# A minibinder against a Chloroflexota pyridoxamine 5'-phosphate oxidase domain protein

The binder covered a patch of strands, loops and helices offering basic, aromatic and aliphatic side chains. This surface belonged to a Chloroflexota protein containing a pyridoxamine 5'-phosphate oxidase N-terminal domain, and the 78-residue binder met it mainly through its second helix. All structures and outcomes here were computed, not measured.

Target: MTSQIPESTRDLFERPILCALSTINPDGQPHTVPVWCDLESGHVRVNSPDNTKKARNMNEGSKVTVLIIDPQSPYHWVEVQGHIAEIKDESHGARDHINSLSMKYRGEPVYQSYGNVPQNRLMYVIQPDKVNGQ

Starting binder: GKTVKEKFVESMKNAAWKSPGINVEEILDMYDLKADKAKSNKEILKLFEEYIEVVKKKISPEVLEQLKKDYEELKKEN

Predicted structure:
Amino acid sequence: MTSQIPESTRDLFERPILCALSTINPDGQPHTVPVWCDLESGHVRVNSPDNTKKARNMNEGSKVTVLIIDPQSPYHWVEVQGHIAEIKDESHGARDHINSLSMKYRGEPVYQSYGNVPQNRLMYVIQPDKVNGQ
Amino acid sequence: GKTVKEKFVESMKNAAWKSPGINVEEILDMYDLKADKAKSNKEILKLFEEYIEVVKKKISPEVLEQLKKDYEELKKEN
């Protein structure tokens, strides 16, 4: 039995709302950054170049937290405490995923990296372990 | 005093603070990690040059000018 995202909070993953992703640095310090995300088959997905601090902190099994707060109704929010269940590279869906996020958040079907710097992107599939919200 | 690495990271954070956006924050996260891994002041100065080139079209002229000034001051010291 897996934790499920409540139906009342699904809009937070479907709308183009920035989410806070918290990961744990090697020294134990929480590292929190804004990211794009979506929801697929009950899993939260995020995307990152392979050479960021968040990517360094996320390996299979790593604990993470995602928080989304509705900017138009700030007492409507969801927190997903979970772990990294899968990591996919560009040949296994990461490129398609960042393109889909680019369309969702910017209306641009092909993701263009900042400054057009080539990037190796990874898709992180987050299995919910505990979900809170309202 | 602050090290060359610390001055570079501080300069990047100041620029990012004045230029909010998801792409700017992701690039900051990337270059912060690159700075952590750098083994010499020469590498930090090269990273600083790269950072300026990457962000120059996404930040205001005022922020860009301050970044370039910070770089030149750091370069003179090393």

Every swap was in the binder, and each mutant was compared with the reference, the best design up to then.

## Ile22 to Val, Glu26 to Lys

Valine in place of Ile22 and lysine in place of Glu26, both in helix 2, were predicted to impair binding severely. No reliable pose emerged. Ile22 had rested against target Leu18, Pro34 and Trp36, while Glu26 had paired with target Lys54 and Arg121, which would probably repel a lysine.

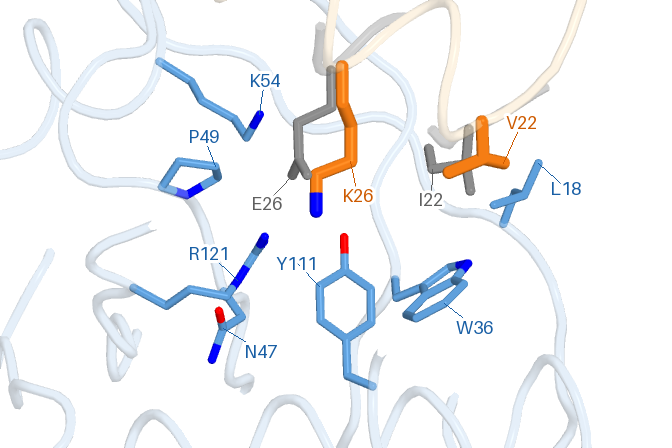
Ile22Val and Glu26Lys overlaid on the earlier pose near target Trp36, Lys54 and Arg121, with old side chains gray, new ones orange and target residues blue. Only one of the repeated predictions is pictured each time, with dashes for its possible hydrogen bonds; the text goes by what most predictions agree on, which may be fewer bonds.

## Ile27 to Glu, Asp29 to His

Glutamate in place of Ile27 with histidine in place of Asp29 was strongly disfavored by the calculation. The binder could not be placed confidently. These helix 2 swaps put charge where isoleucine had touched target Tyr114, and removed a carboxylate from a residue hydrogen-bonded to target His31 and the Lys53–Lys54 backbone.

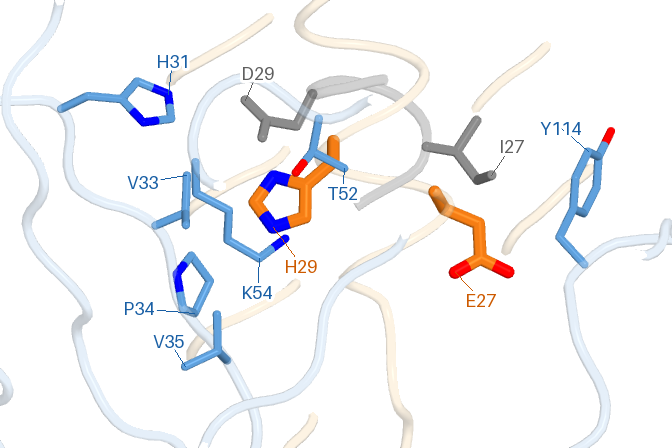
Ile27Glu and Asp29His near target His31, Lys54 and Tyr114.

## Asp32 to Asn

Asparagine in place of Asp32, in helix 2, was computed to be highly unfavorable. The pose became uncertain. An amide cannot reproduce the aspartate's salt bridge to target Lys53, which may have mattered in this setting.

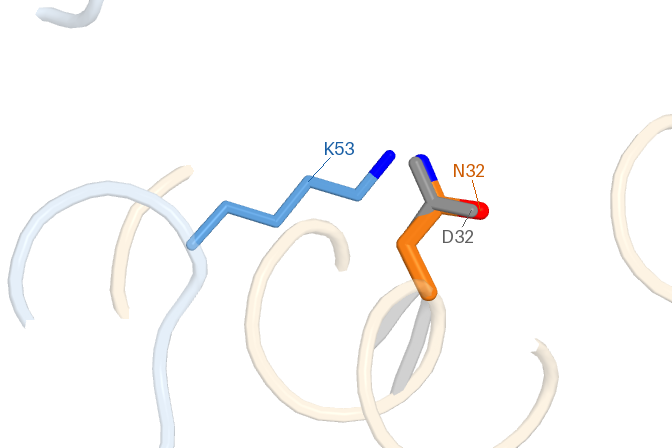
Asp32Asn overlaid on the earlier pose beside target Lys53.

## Glu26 to Phe, Asp29 to Glu

Phenylalanine in place of Glu26 plus glutamate in place of Asp29 was expected to reduce affinity sharply. There was no dependable pose. The ring could not pair with target Lys54 and Arg121, and the longer acid may have overreached the target backbone that Asp29 had bonded to.

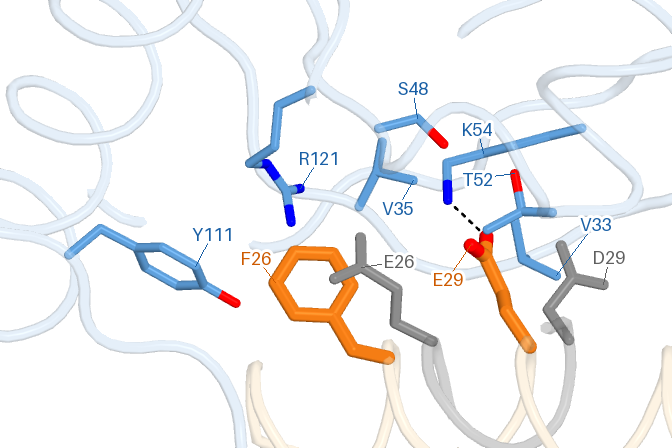
Glu26Phe and Asp29Glu near target Thr52, Lys54 and Arg121.

## Asp29 to Tyr, Met30 to Gln

The calculation heavily disfavored tyrosine in place of Asp29 with glutamine in place of Met30. Placement was again unreliable. Besides losing the compact acid, helix 2 had a polar amide where methionine had lain against target Pro49 and Asn51.

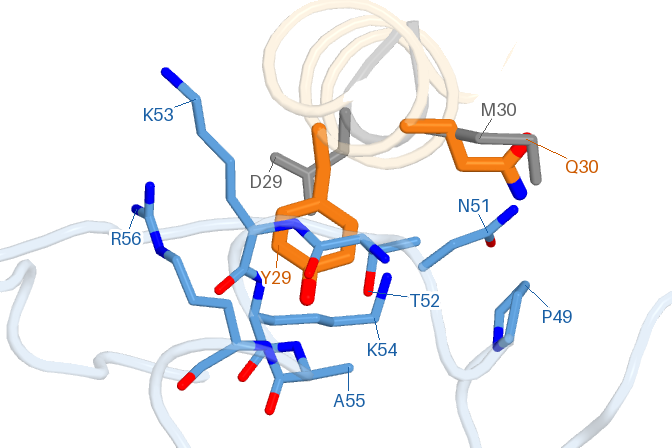
Asp29Tyr and Met30Gln overlaid on the earlier pose near target Pro49, Asn51 and Lys53.

## Asp32 to Glu, Leu33 to Glu

Glutamates in place of Asp32 and Leu33 were predicted to impair binding. Glu32 kept the bridge to target Lys53 and Glu33 formed one with target Arg56, but the leucine's packing on target Asn51, Thr52 and Lys53 disappeared and the pose shifted. Added charge apparently did not compensate for that lost fit along helix 2.

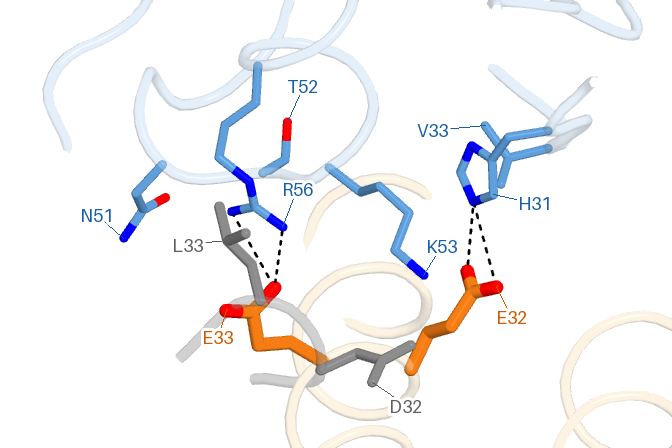
Asp32Glu and Leu33Glu near target Thr52, Lys53 and Arg56.

## Glu26 to Asp

Aspartate in place of Glu26 was computed to be favorable, and this mutant became the reference. The shorter acid retained target Pro49, Lys54 and Arg121 as partners, while binder Glu25 gained a bridge to Lys54. Shortening may have seated the helix better against these basic residues.

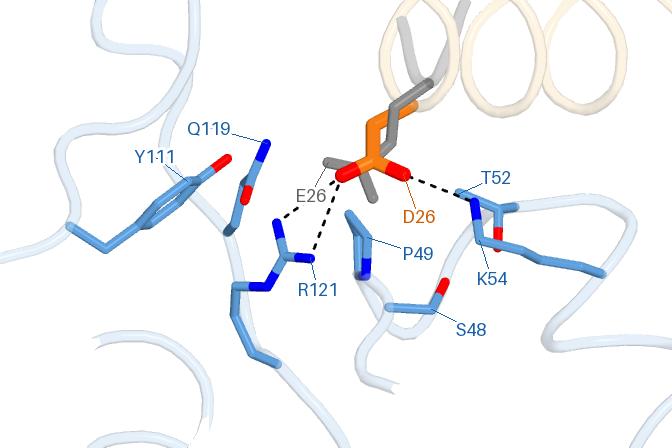
Glu26Asp near target Pro49, Lys54 and Arg121.

## Pro20 to Gly, Ile22 to Gln, Asn23 to Pro

Glycine in place of Pro20, glutamine in place of Ile22 and proline in place of Asn23 were together expected to enhance affinity. All were carried forward. Loop position 20, previously without a steady contact, bonded through its backbone to target Arg106. Position 22 left target Tyr114 to pack on Val35 and Trp36 and bond to the Trp36 and Asn47 backbones. Proline, which suits a helix's first turn, settled against target Trp36 and Tyr111, where asparagine had only grazed the surface. The individual contributions were not separated.

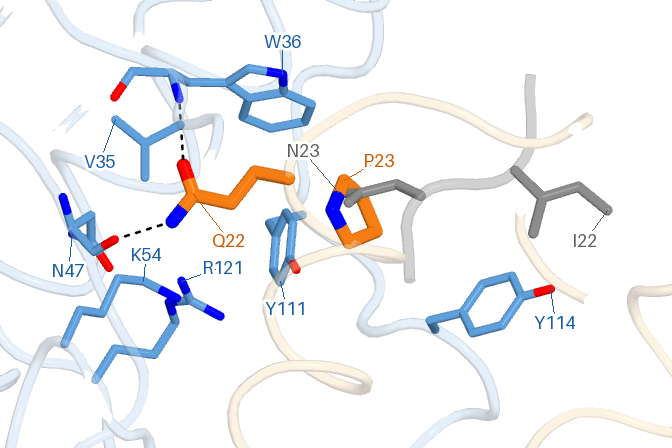
Ile22Gln and Asn23Pro near target Trp36, Asn47 and Tyr111, with the old binder overlaid on the new pose.

## Val54 to Ala

Alanine in place of Val54, in helix 3, was favored by the calculation and joined the reference. Packing on target Val117 gave way to a backbone-to-backbone hydrogen bond with target Asn116, perhaps because the smaller side chain let that loop approach.

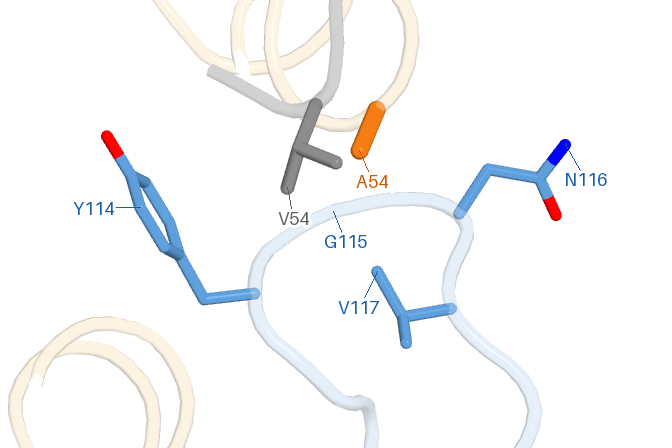
Val54Ala beside target Asn116 and Val117.

## Asp32 to Asn

On this reference, asparagine in place of Asp32 was expected to reduce affinity greatly. It still touched target Lys53, but without the salt bridge. Binder Gly20 and Ala54 also lost their backbone bonds, distant changes that the local contact did not explain.

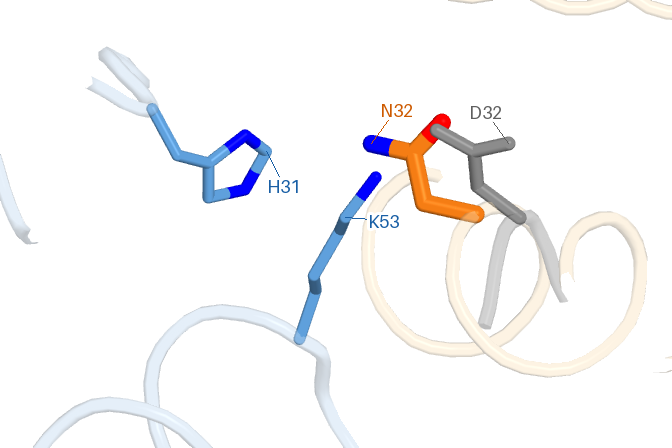
Asp32Asn near target His31 and Lys53.

## Met30 to Tyr, Asp32 to Asn

Tyrosine in place of Met30, combined with asparagine in place of Asp32, was computed to be unfavorable. The ring kept target Asn51 and Val117 and reached Pro118, but gave up Pro49. The bridge from position 32 to target Lys53 was again absent, so the tyrosine could not simply be blamed.

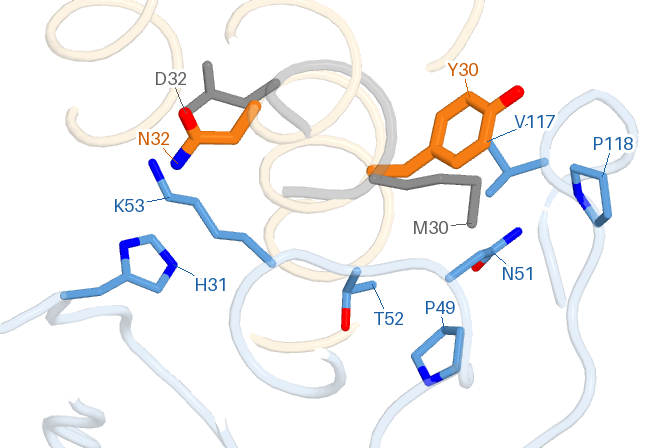
Met30Tyr and Asp32Asn near target Pro49, Lys53 and Pro118.

## Val24 to Ala, Ile59 to Asp

Binding was predicted to be impaired by alanine in place of Val24, in helix 2, and aspartate in place of Ile59, in a loop. Both original residues had packed on target Tyr114. Alanine still did, while aspartate hydrogen-bonded to it, possibly a poor exchange for nonpolar cover. Binder Gly20 and Ala54 lost their backbone bonds too.

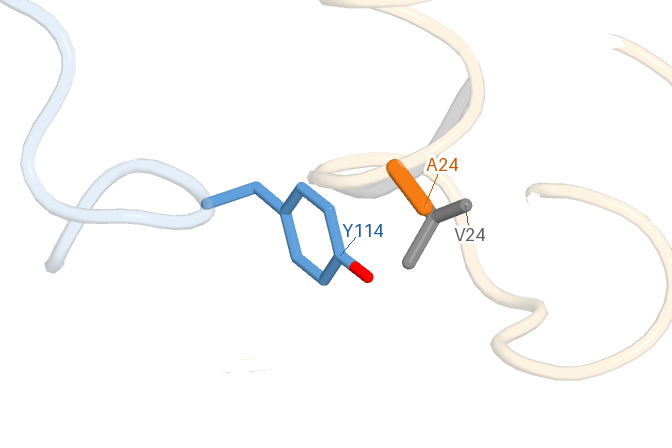
Val24Ala beside target Tyr114.

## Gly21 to Leu, Leu28 to Ala

Leucine in place of Gly21 with alanine in place of Leu28 was predicted to improve binding, giving a new reference. The loop glycine had scarcely reached target Leu18 and Trp36, whereas leucine lay against target Arg106. Position 28, in helix 2, had no steady contact either way. Binder Trp17 gained packing on target Ala20, Val33 and Pro34, so broader nonpolar contact plausibly helped.

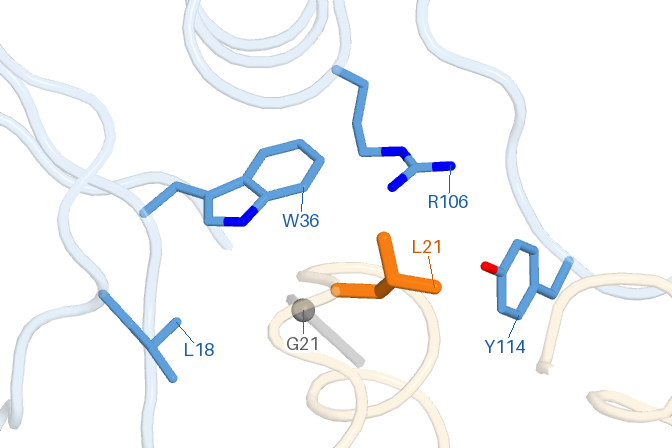
Gly21Leu near target Leu18, Trp36 and Arg106.

## Asp29 to Ser, Asp32 to Tyr

The calculation disfavored serine in place of Asp29 with tyrosine in place of Asp32. Serine preserved the bonds to the target backbone but lost the His31 hydrogen bond and Lys54 salt bridge. Tyrosine spread over target His31, Val33 and Lys53 without pairing charges. Removing both acids probably suited this basic patch poorly.

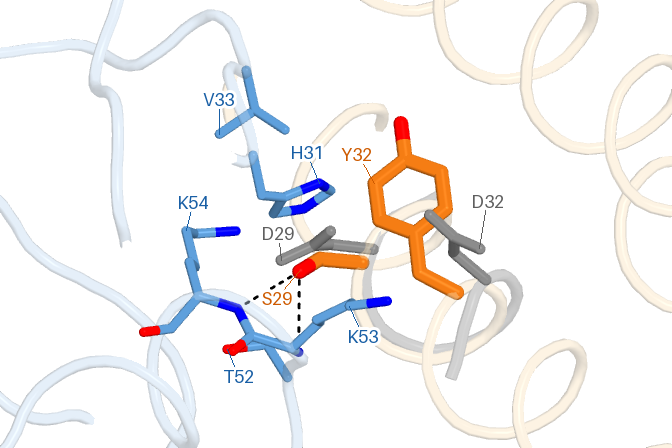
Asp29Ser and Asp32Tyr near target His31, Lys53 and Lys54.

## Gly20 to Leu, Met30 to Val

Leucine in place of Gly20 and valine in place of Met30 were computed to be very unfavorable. Position 20 traded a backbone bond to target Trp36 for packing on target Leu18. Valine touched target Asn51 and Thr52 but no longer Pro49 or Gln119. Lost loop flexibility or shorter reach could have been responsible.

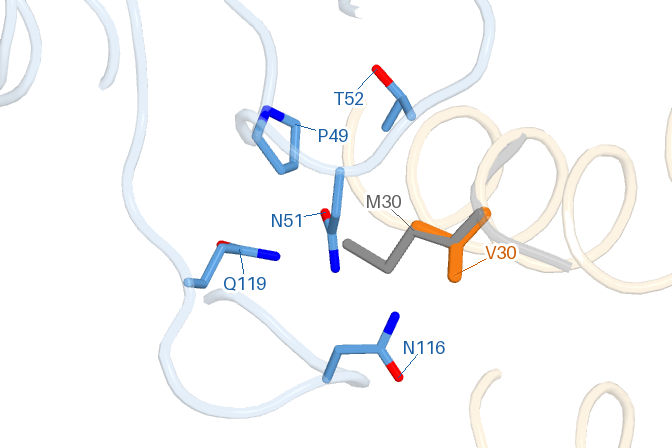
Met30Val near target Pro49, Asn51 and Gln119.

## Asp29 to His, Asp32 to Asn, Asp36 to Glu

Histidine in place of Asp29, asparagine in place of Asp32 and glutamate in place of Asp36 were predicted to impair binding drastically. No credible pose was found. These helix 2 aspartates had formed salt bridges with target Lys53 or Lys54, and only position 36 remained acidic.

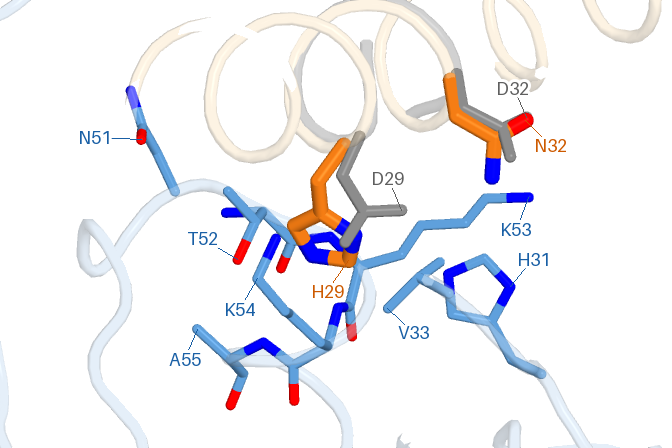
Asp29His and Asp32Asn overlaid on the earlier pose near target His31, Lys53 and Lys54.

## Ile27 to Ala, Asp32 to Asn

Alanine in place of Ile27 with asparagine in place of Asp32 was expected to enhance affinity, and both were kept. Alanine still touched target Tyr114, which binder Asp26 and Met30 now reached too, suggesting that less bulk allowed closer seating. Asn32 replaced the salt bridge to target Lys53 with a hydrogen bond. Given its earlier results, asparagine's effect seemed to depend on its surroundings.

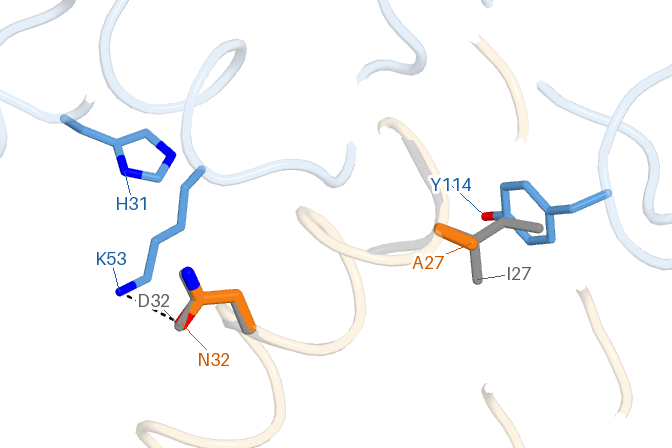
Ile27Ala and Asp32Asn near target His31, Lys53 and Tyr114.

## What the target wants from a binder

That mutant was the best overall, with a confidently modelled interface and predicted binding far better than the start's.

Final binder: GKTVKEKFVESMKNAAWKSGLQPVEDAADMYNLKADKAKSNKEILKLFEEYIEAVKKKISPEVLEQLKKDYEELKKEN

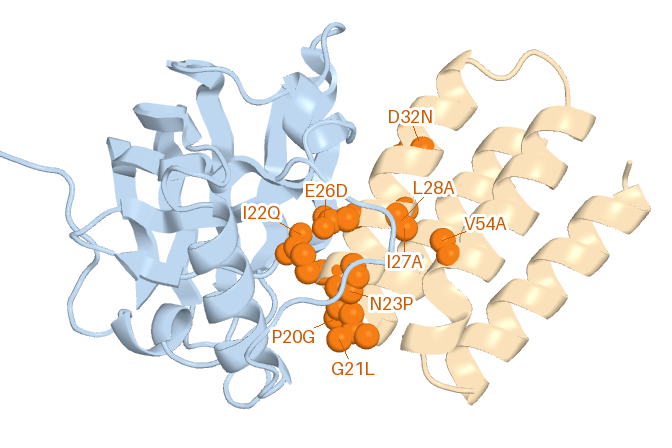
The final complex, with the target pale blue, the binder pale orange and side chains differing from the start as orange spheres.

The predictions favored short acids on helix 2: binder Asp26 against target Lys54 and Arg121, and Asp29 against target His31, Lys54 and the adjoining backbone. Binder Glu25 and Asp36 added salt bridges. Position 32 suited aspartate, with asparagine favored only alongside Ala27.

Around this charged center, the favored design used binder Trp17, Leu21, Pro23, Met30 and Leu33 for packing, and Gly20 and Gln22 to bond with the target backbone. Small residues at 27 and 54 faced the target's Tyr114 loop.

The predictions argued against removing the acid at 26, replacing Asp29 or Met30, enlarging Gly20, or putting acids at 27, 33 or 59, although all these warnings came from combined swaps.